The starting design is an antibody Fv directed at small ribosomal subunit protein bS18 from the Terrabacteria group.

Target sequence: MSEQNSRPQNSERPQRSRRPQGGPRRRRKVDYIAANHIEFIDYKNTELLERFISERGKILPRRVTGTSAKNQRKVTTAIKRARIMALLPFVTED

Starting design: VH: QVQLQESGPGLVKPSQTLSLTCSFSGFSLSNSPNLVGWIRQPSGKGLEWLAHINYLDNSNYNPSLKSRLTISKDTSKNQVSLKITSVTAADTAVYFCAHLYLLSAAFDYWGQGTLVTVSS VL: DIQMTQSTSSLSASVGDRVTITCRASQSVDGMLNWYQQKPGKAVKLLIYYASSLQSGVPSRFSGSGSGTDYTLTISSLQQEDFATYFCQQRENAPFTFGQGTKLEIK

Structure prediction before any mutation:
């Protein structure tokens, strides 16, 4: 396996914050990580991780993203590491 | 094996810039798991996180002090520097540098600290 | 800012006692909590990270627990060398704030 690919498989950039990934209804959200066969969630891959944070930097809940509990834990760990590395912002208090 | 040691001026006059250097061994800031941070402690008081820096020169600063702080590194010399501008008596403290390990997100090794007194 | 409160500033105990030191966060820190030991004239020592993980080289009499806003450090059988000040620190959000410390004194 080569290094983490920064290019998403779907090529659906740049309007991620306004686009649900799961389909036409909220209940049909799909676990993006599983659907794209992402086996390693790299804290350096900020493009991937930004899908899972809000505009204020909060980690989005599973009901919003459709992420499985297992993948949510992995994404959360990666985001917190990216924050320490100053690659992603901490939560803004306002 | 990890060791860190602070050096600084001891005494600084108000309004001047405080410069501190952390010299370390047993790790390198050439790769991702190692960071270096600065923490201070006024006499008889608690600890205050100031800043930390990673291998790419990305840094986080304590927001309350960010306008006065600059953290930088020299990877080849195994050194990290902190500058604090416009110092006052409130900046009198023992200053520690410490290794921040990414996987634990904790300061797992600290220097002994260096006292800096701001006195008119 | 997330405030960390250690409600007890000083605690007296005897060698062999079980000691518990508490730390409360002003909002959830999701287990992102560290414990440190400080002795006069010595470098600060990491004891516990991620609320409950024991740092390498730290005696097993030290343990950490808690979740959300409430965390504890426990020393199961106090030793003479455990006389020190203990600080909690959250790392859930910047600034990384510390509790004000609990000084453990030997009776």
């Amino acid at each position: 396996m080569s290094e983490q690919n920064s290019r998403p498989q779907n090529s659906e950039r740049p309007q991620r914050s306004r686009r649900p990934q799961g389909g036409p209804r909220r209940r049909r959200k799909v676990d993006y990580i599983a659907a794209n066969h992402i086996e390693f969630i790299d804290y350096k891959n900020t493009e991937l991780l930004e899908r899972f944070i809000s505009e204020r930097g909060k980690i989005l809940p599973r009901r919003v993203t459709g992420t499985s509990a297992k993948n949510q834990r992995k994404v959360t760990t990666a985001i917190k590491r990216a924050r320490i590395m100053a690659l992603l912002p901490f939560v803004t208090e306002d | 094996q990890v060791q860190l040691q602070e050096s600084g001026p001891g005494l600084v006059k108000p309004s001047q810039t405080l410069s501190l250097t952390c010299s370390f061994s047993g790790f390198s800031l050439s790769n991702s798991p190692n960071l270096v941070g600065w923490i201070r402690q006024p006499s008889g008081k608690g600890l205050e996180w100031l800043a930390h820096i990673n291998y790419l020169d990305n840094s986080n600063y304590n927001p309350s002090l960010k306008s006065r702080l600059t953290i930088s590194k020299d990877t080849s010399k195994n050194q990290v520097s902190l500058k604090i501008t416009s110092v006052t008596a409130a900046d009198t403290a023992v200053y520690f540098c410490a290794h921040l390990y990414l996987l634990s997100a904790a300061f797992d090794y600290w220097g002994q600290g260096t006292l800096v007194t701001v006195s008119s | 800012d997330i405030q960390m409160t250690q409600s007890t500033s000083s605690l007296s105990a005897s060698v062999g006692d079980r000691v518990t030191i508490t730390c409360r966060a002003s909002q959830s820190v999701d287990g992102m909590l560290n414990w440190y030991q400080q002795k006069p004239g010595k470098a600060v020592k990491l004891l516990i990270y991620y609320a409950s993980s024991l740092q390498s080289g730290v005696p097993s009499r030290f343990s950490g627990s808690g979740s959300g806003t409430d965390y504890t450090l426990t020393i199961s059988s106090l030793q003479q060398e455990d006389f020190a000040t203990y600080f909690c620190q959250q790392r859930e959000n910047a600034p990384f704030t510390f509790g004000q410390g609990t000084k453990l004194e030997i009776k």

Every structure and binding outcome described here is a computational prediction, not a measurement. Binder residues are marked heavy or light and numbered sequentially along each chain, not by an antibody scheme.

The heavy chain sits on a helical part of the target. Heavy L35 and L102 cover target I84 and M85, heavy L102 also reaches target Y43 and R81, and heavy L103 lies against that same arginine. Heavy H52 and N54 hydrogen-bond to the backbone of target I84 and M85, respectively. Light D30 and E92 form salt bridges with target K80, with light M32 alongside. Light N93, A94 and F96 gather around F90 in a target loop.

## Trial 1: heavy N60L + light N93S

Heavy N60, in CDR-H2, only grazes target R83, I84, A86 and F90. Light N93, in CDR-L3, rests against target F90 and V91 and hydrogen-bonds to the latter's backbone. Replacing them with leucine and serine is predicted to be strongly deleterious. No reliable pose emerges, so contacts cannot explain the loss, and this trial cannot divide it between the changes. The starting design remains the baseline.

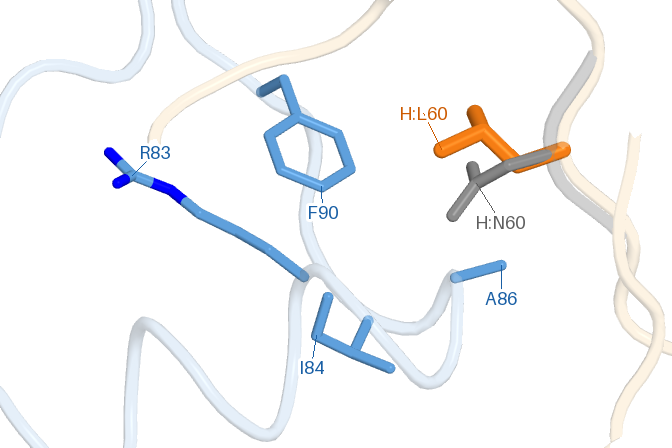
Heavy N60L, with the variant laid onto the earlier pose, shows the old side chain in gray, the new in orange, and target R83, I84, A86 and F90 in blue. In every panel, a dashed line is a polar contact in that particular model; the text goes by what most predictions agree on, which may be fewer bonds.

## Trial 2: heavy N58R

Arginine replaces a CDR-H2 asparagine that lightly brushes target M85, A86 and L87. The variant ranks higher and becomes the baseline. Heavy R58 lies along target A86 and L87 and hydrogen-bonds to the A86 backbone. Its length probably lets it reach this loop, although the new contacts need not be the cause of the gain.

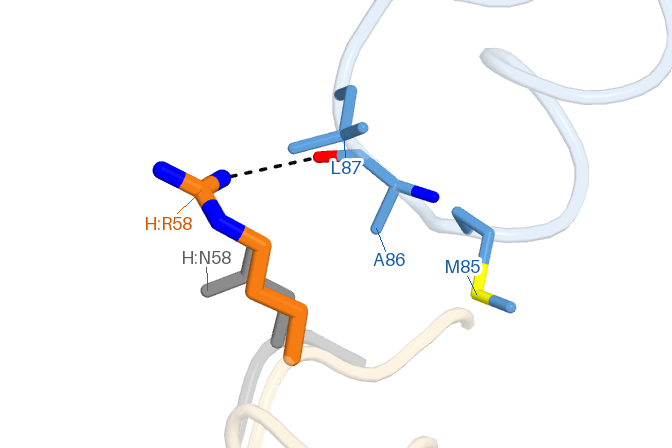
Heavy N58R is shown with target M85, A86 and L87.

## Trial 3: light N93R

The asparagine that touches target F90 and V91 and bonds to the V91 backbone becomes arginine. Predicted binding is reduced, and the change is dropped. Light R93 still touches target V91 and adds a salt bridge with target E93, while heavy Y55 gains contact with target M85. The backbone bond and the packing against target F90 disappear, suggesting that a new charge pair does not compensate for a poorer fit to this loop.

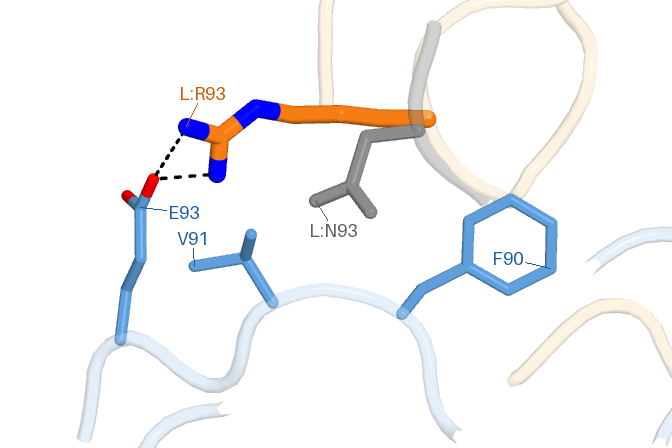
Light N93R is shown with target F90, V91 and E93.

## Trial 4: heavy S59A + light A94I

Heavy S59, in CDR-H2, scarcely reaches target A86, while light A94, in CDR-L3, sits against target F90. The pair is predicted to be beneficial, and both changes join the baseline. Heavy A59 remains marginal, and light I94 keeps the contact with target F90. Elsewhere, heavy Y55 now meets target M85 and light F96 meets target I84. A larger aliphatic side chain may cover the target's phenyl ring better, but neither change is tested alone.

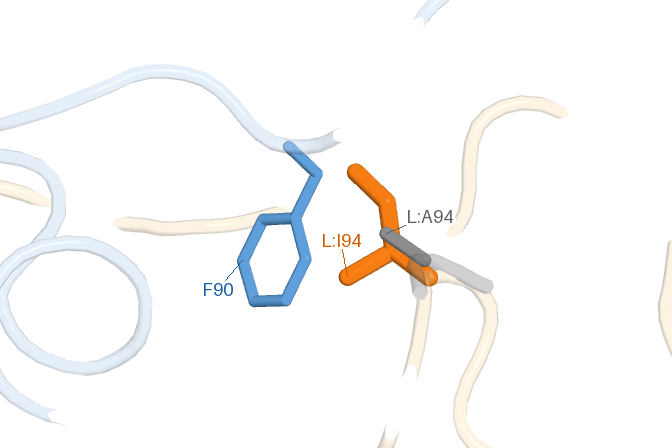
Light A94I is shown beside target F90.

## Trial 5: light N93S

In the current baseline, light N93 contacts target F90 and bonds to the backbone of target V91. Serine on its own is predicted to weaken binding and is not kept. It loses both interactions and merely skims target I84, while light M32 loses its packing against target K80. Serine may be too small to keep this part of the light chain seated.

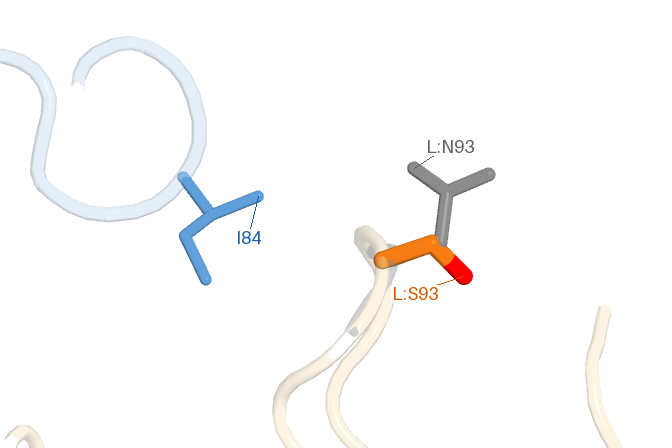
Light N93S is shown near target I84, with the old binder laid onto the new pose.

## Trial 6: heavy N60L

Heavy N60 now hydrogen-bonds to the backbone of target R83 and I84. With leucine there, the design ranks lower, so asparagine stays. Heavy L60 rests against target A86 and F90, but its side chain cannot form hydrogen bonds. The likely cost is leaving those backbone groups without their polar partner.

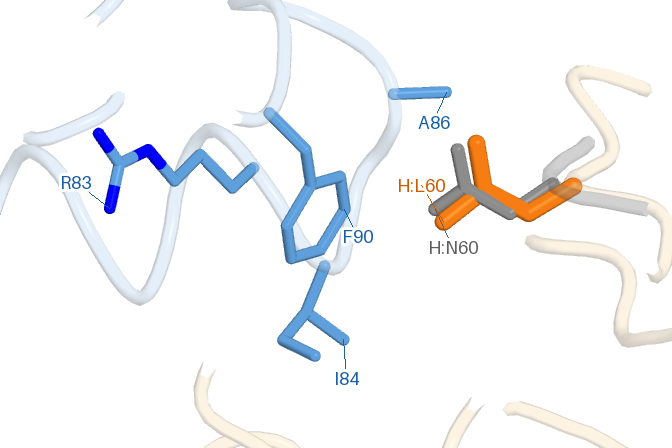
Heavy N60L is shown among target R83, I84, A86 and F90.

## Trial 7: light R91T

Threonine replaces a CDR-L3 arginine that makes only glancing contact with target F90. Predicted binding is improved, and the change is carried forward. Light T91 is just as peripheral, and light F96 loses its contact with target I84, so the contacts do not explain the gain. A smaller, uncharged residue may simply fit better within the binder's loop.

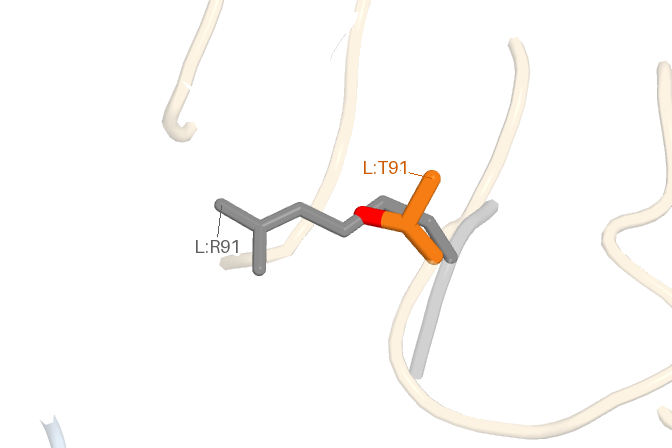
Light R91T is shown with no target residue close enough to draw.

## Trial 8: heavy P33R

This CDR-H1 proline just grazes target M85. Arginine is predicted to be neutral, and the baseline stands. Heavy R33 finds no lasting target contact, which suggests that the position contributes little with either residue.

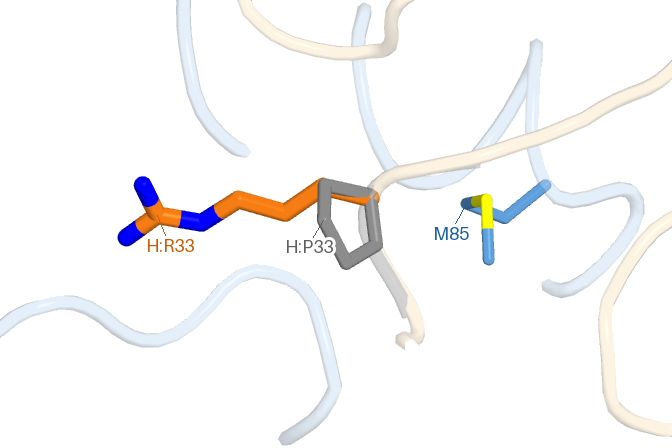
Heavy P33R is shown near target M85.

## Trial 9: light D30Q + light F96W

Light D30, in CDR-L1, forms a salt bridge with target K80, and light F96, in CDR-L3, lies against target F90. Predicted binding is essentially unchanged, and neither change is kept. Light Q30 hydrogen-bonds to target K80, and light W96 spans target I84 and F90. Meanwhile, heavy N60 loses its packing with target F90, as does heavy L100 with target I84. Gains and losses may cancel, but the individual effects are unresolved.

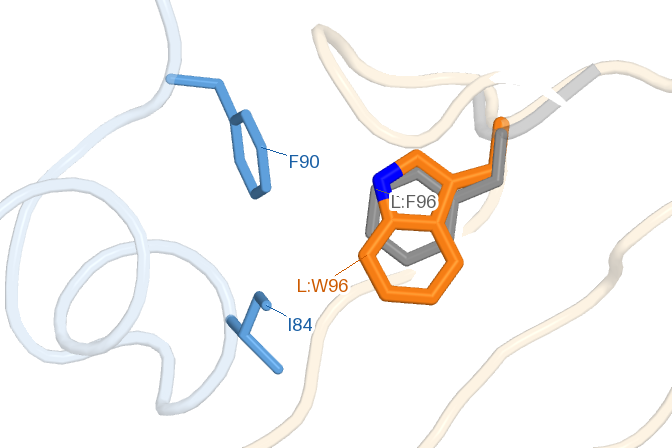
Light F96W is shown with target I84 and F90.

## Trial 10: heavy R58G + light Y50Q

Heavy R58 covers target A86 and L87 and bonds to the A86 backbone, whereas light Y50, in CDR-L2, hardly reaches target R81. The variant ranks about level with the baseline and is set aside. Heavy G58 only brushes target A86, heavy N60 no longer packs against that residue, and light Q50 has no stable target contact. The arginine's contacts thus appear dispensable in this background, unless the second change offsets their loss.

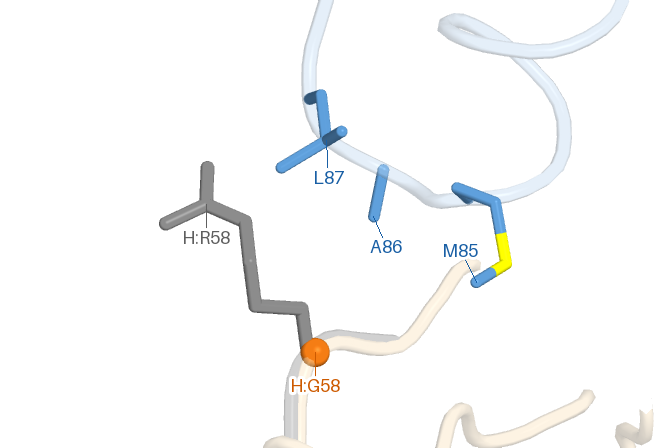
Heavy R58G is shown with target M85, A86 and L87.

## Trial 11: light Y50S

The same tyrosine, at the fringe of target R81, becomes serine. The change is predicted to be neutral and is not adopted. Light S50 makes no persistent target contact, and heavy N60 again loses its packing against target A86. The tyrosine ring seems to add little.

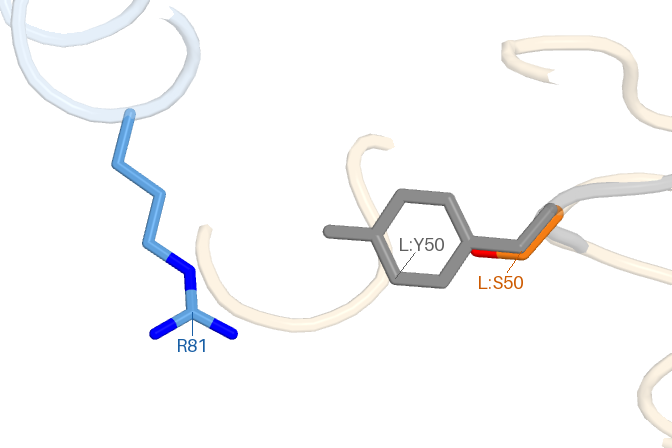
Light Y50S is shown near target R81.

## Trial 12: light N93F

Phenylalanine replaces the asparagine that contacts target F90 and the backbone of target V91. Predicted binding is about the same, and the baseline holds. Light F93 touches target F90 only lightly and lacks the hydrogen bond. Heavy L35 and N60 also lose packing with target I84 and A86, respectively. The backbone bond is therefore probably not essential, and the contacts do not clearly explain why phenylalanine fares better than serine or arginine.

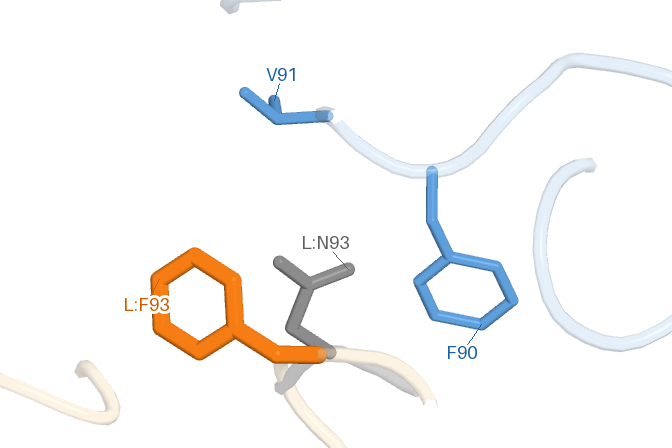
Light N93F is shown with target F90 and V91.

## Trial 13: heavy S32G

Heavy S32, in CDR-H1, hydrogen-bonds to target Y43. The glycine variant ranks alongside the baseline and is not kept. The bond goes with the hydroxyl, leaving faint contact with target Y43 and M85. That bond may be worth little because water can substitute for it.

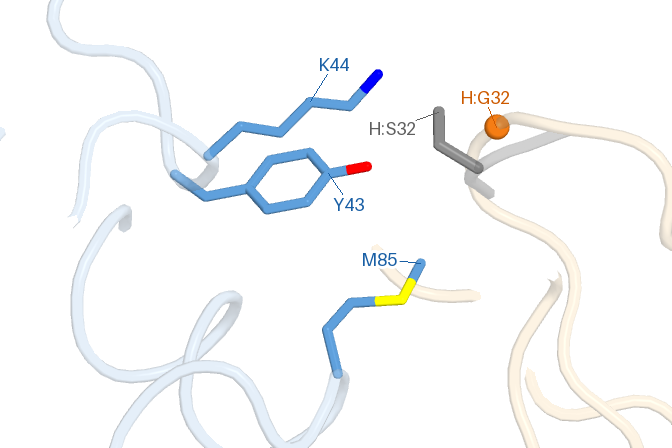
Heavy S32G is shown with target Y43, K44 and M85.

## Trial 14: heavy R58F

An aromatic ring replaces the arginine that lies along target A86 and L87 and bonds to the A86 backbone. This is predicted to be neutral, so arginine stays. Heavy F58 preserves the packing without the bond, suggesting that neither the charge nor the hydrogen bond is required.

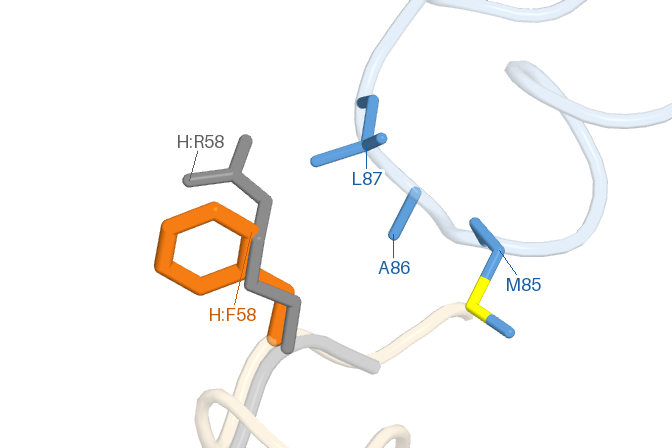
Heavy R58F is shown beside target M85, A86 and L87.

## Trial 15: heavy Y55R

Heavy Y55, in CDR-H2, leans on target M85. Arginine leaves predicted binding effectively unchanged and is not adopted. It holds no consistent target contact, heavy S32 loses its bond to target Y43, and heavy L35 stops packing against target I84. The remaining interface apparently absorbs these losses.

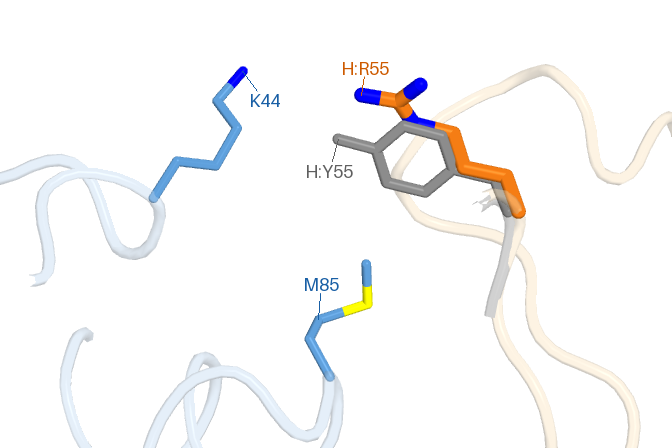
Heavy Y55R is shown with target K44 and M85.

## Trial 16: heavy S32N

The serine bonded to target Y43 becomes asparagine. The change is predicted to be neutral, and serine is retained. Heavy N32 loses the bond and only skims target M85. As with glycine, this suggests that the bond is optional.

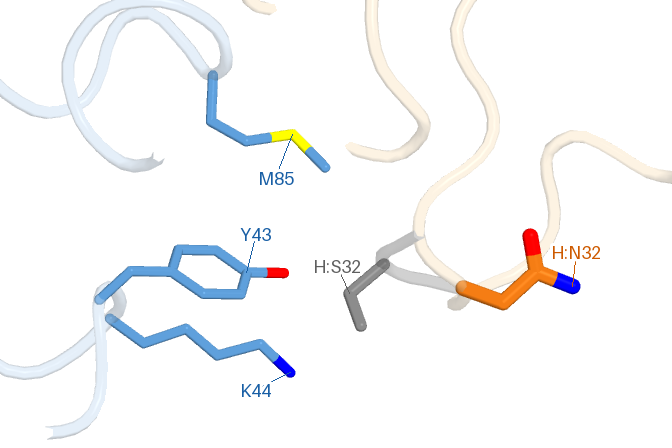
Heavy S32N is shown near target Y43, K44 and M85.

## The resulting design

The best design is the baseline set in trial 7, carrying heavy N58R + heavy S59A + light R91T + light A94I. It ranks far higher than the start, and its interface is predicted with confidence.

Final design: VH: QVQLQESGPGLVKPSQTLSLTCSFSGFSLSNSPNLVGWIRQPSGKGLEWLAHINYLDRANYNPSLKSRLTISKDTSKNQVSLKITSVTAADTAVYFCAHLYLLSAAFDYWGQGTLVTVSS VL: DIQMTQSTSSLSASVGDRVTITCRASQSVDGMLNWYQQKPGKAVKLLIYYASSLQSGVPSRFSGSGSGTDYTLTISSLQQEDFATYFCQQTENIPFTFGQGTKLEIK

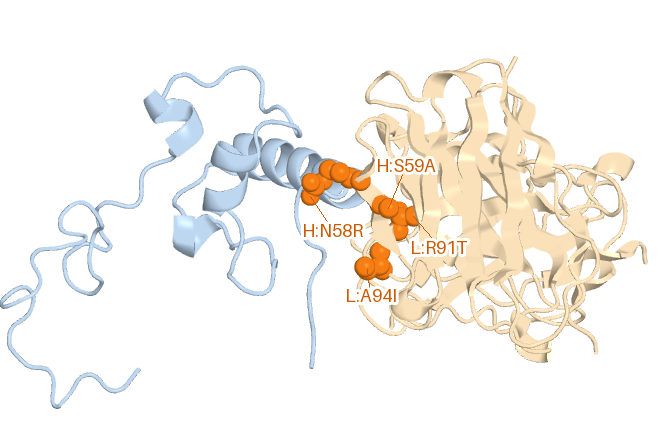
The whole final complex shows the target in pale blue, the binder in pale orange, and side chains that differ from the start as orange spheres.

## What the target wants

The predictions favor hydrophobic cover over two patches. Heavy L35, L100, L102 and L103 cover the target helix around R81, I84 and M85, although those leucines are never varied. Light I94 and F96 meet target F90, with the isoleucine favored as part of a pair with heavy A59.

Beside these patches, the favored designs offer polar side chains to the target backbone through heavy H52, N54 and N60, with direct support for asparagine over leucine at heavy 60. Acidic light D30 and E92 pair with target K80, though glutamine at light 30 is tolerated together with light W96. Threonine is preferred to arginine at light 91. Arginine outranks asparagine at heavy 58, yet phenylalanine does about as well in the final background. Heavy 32, 33 and 55 and light 50 tolerate the replacements tried.

The predictions argue against leucine at heavy 60 and against serine or arginine at light 93, where asparagine or phenylalanine fares better. At these two positions, an added hydrophobic side chain or salt bridge is not enough to improve predicted binding.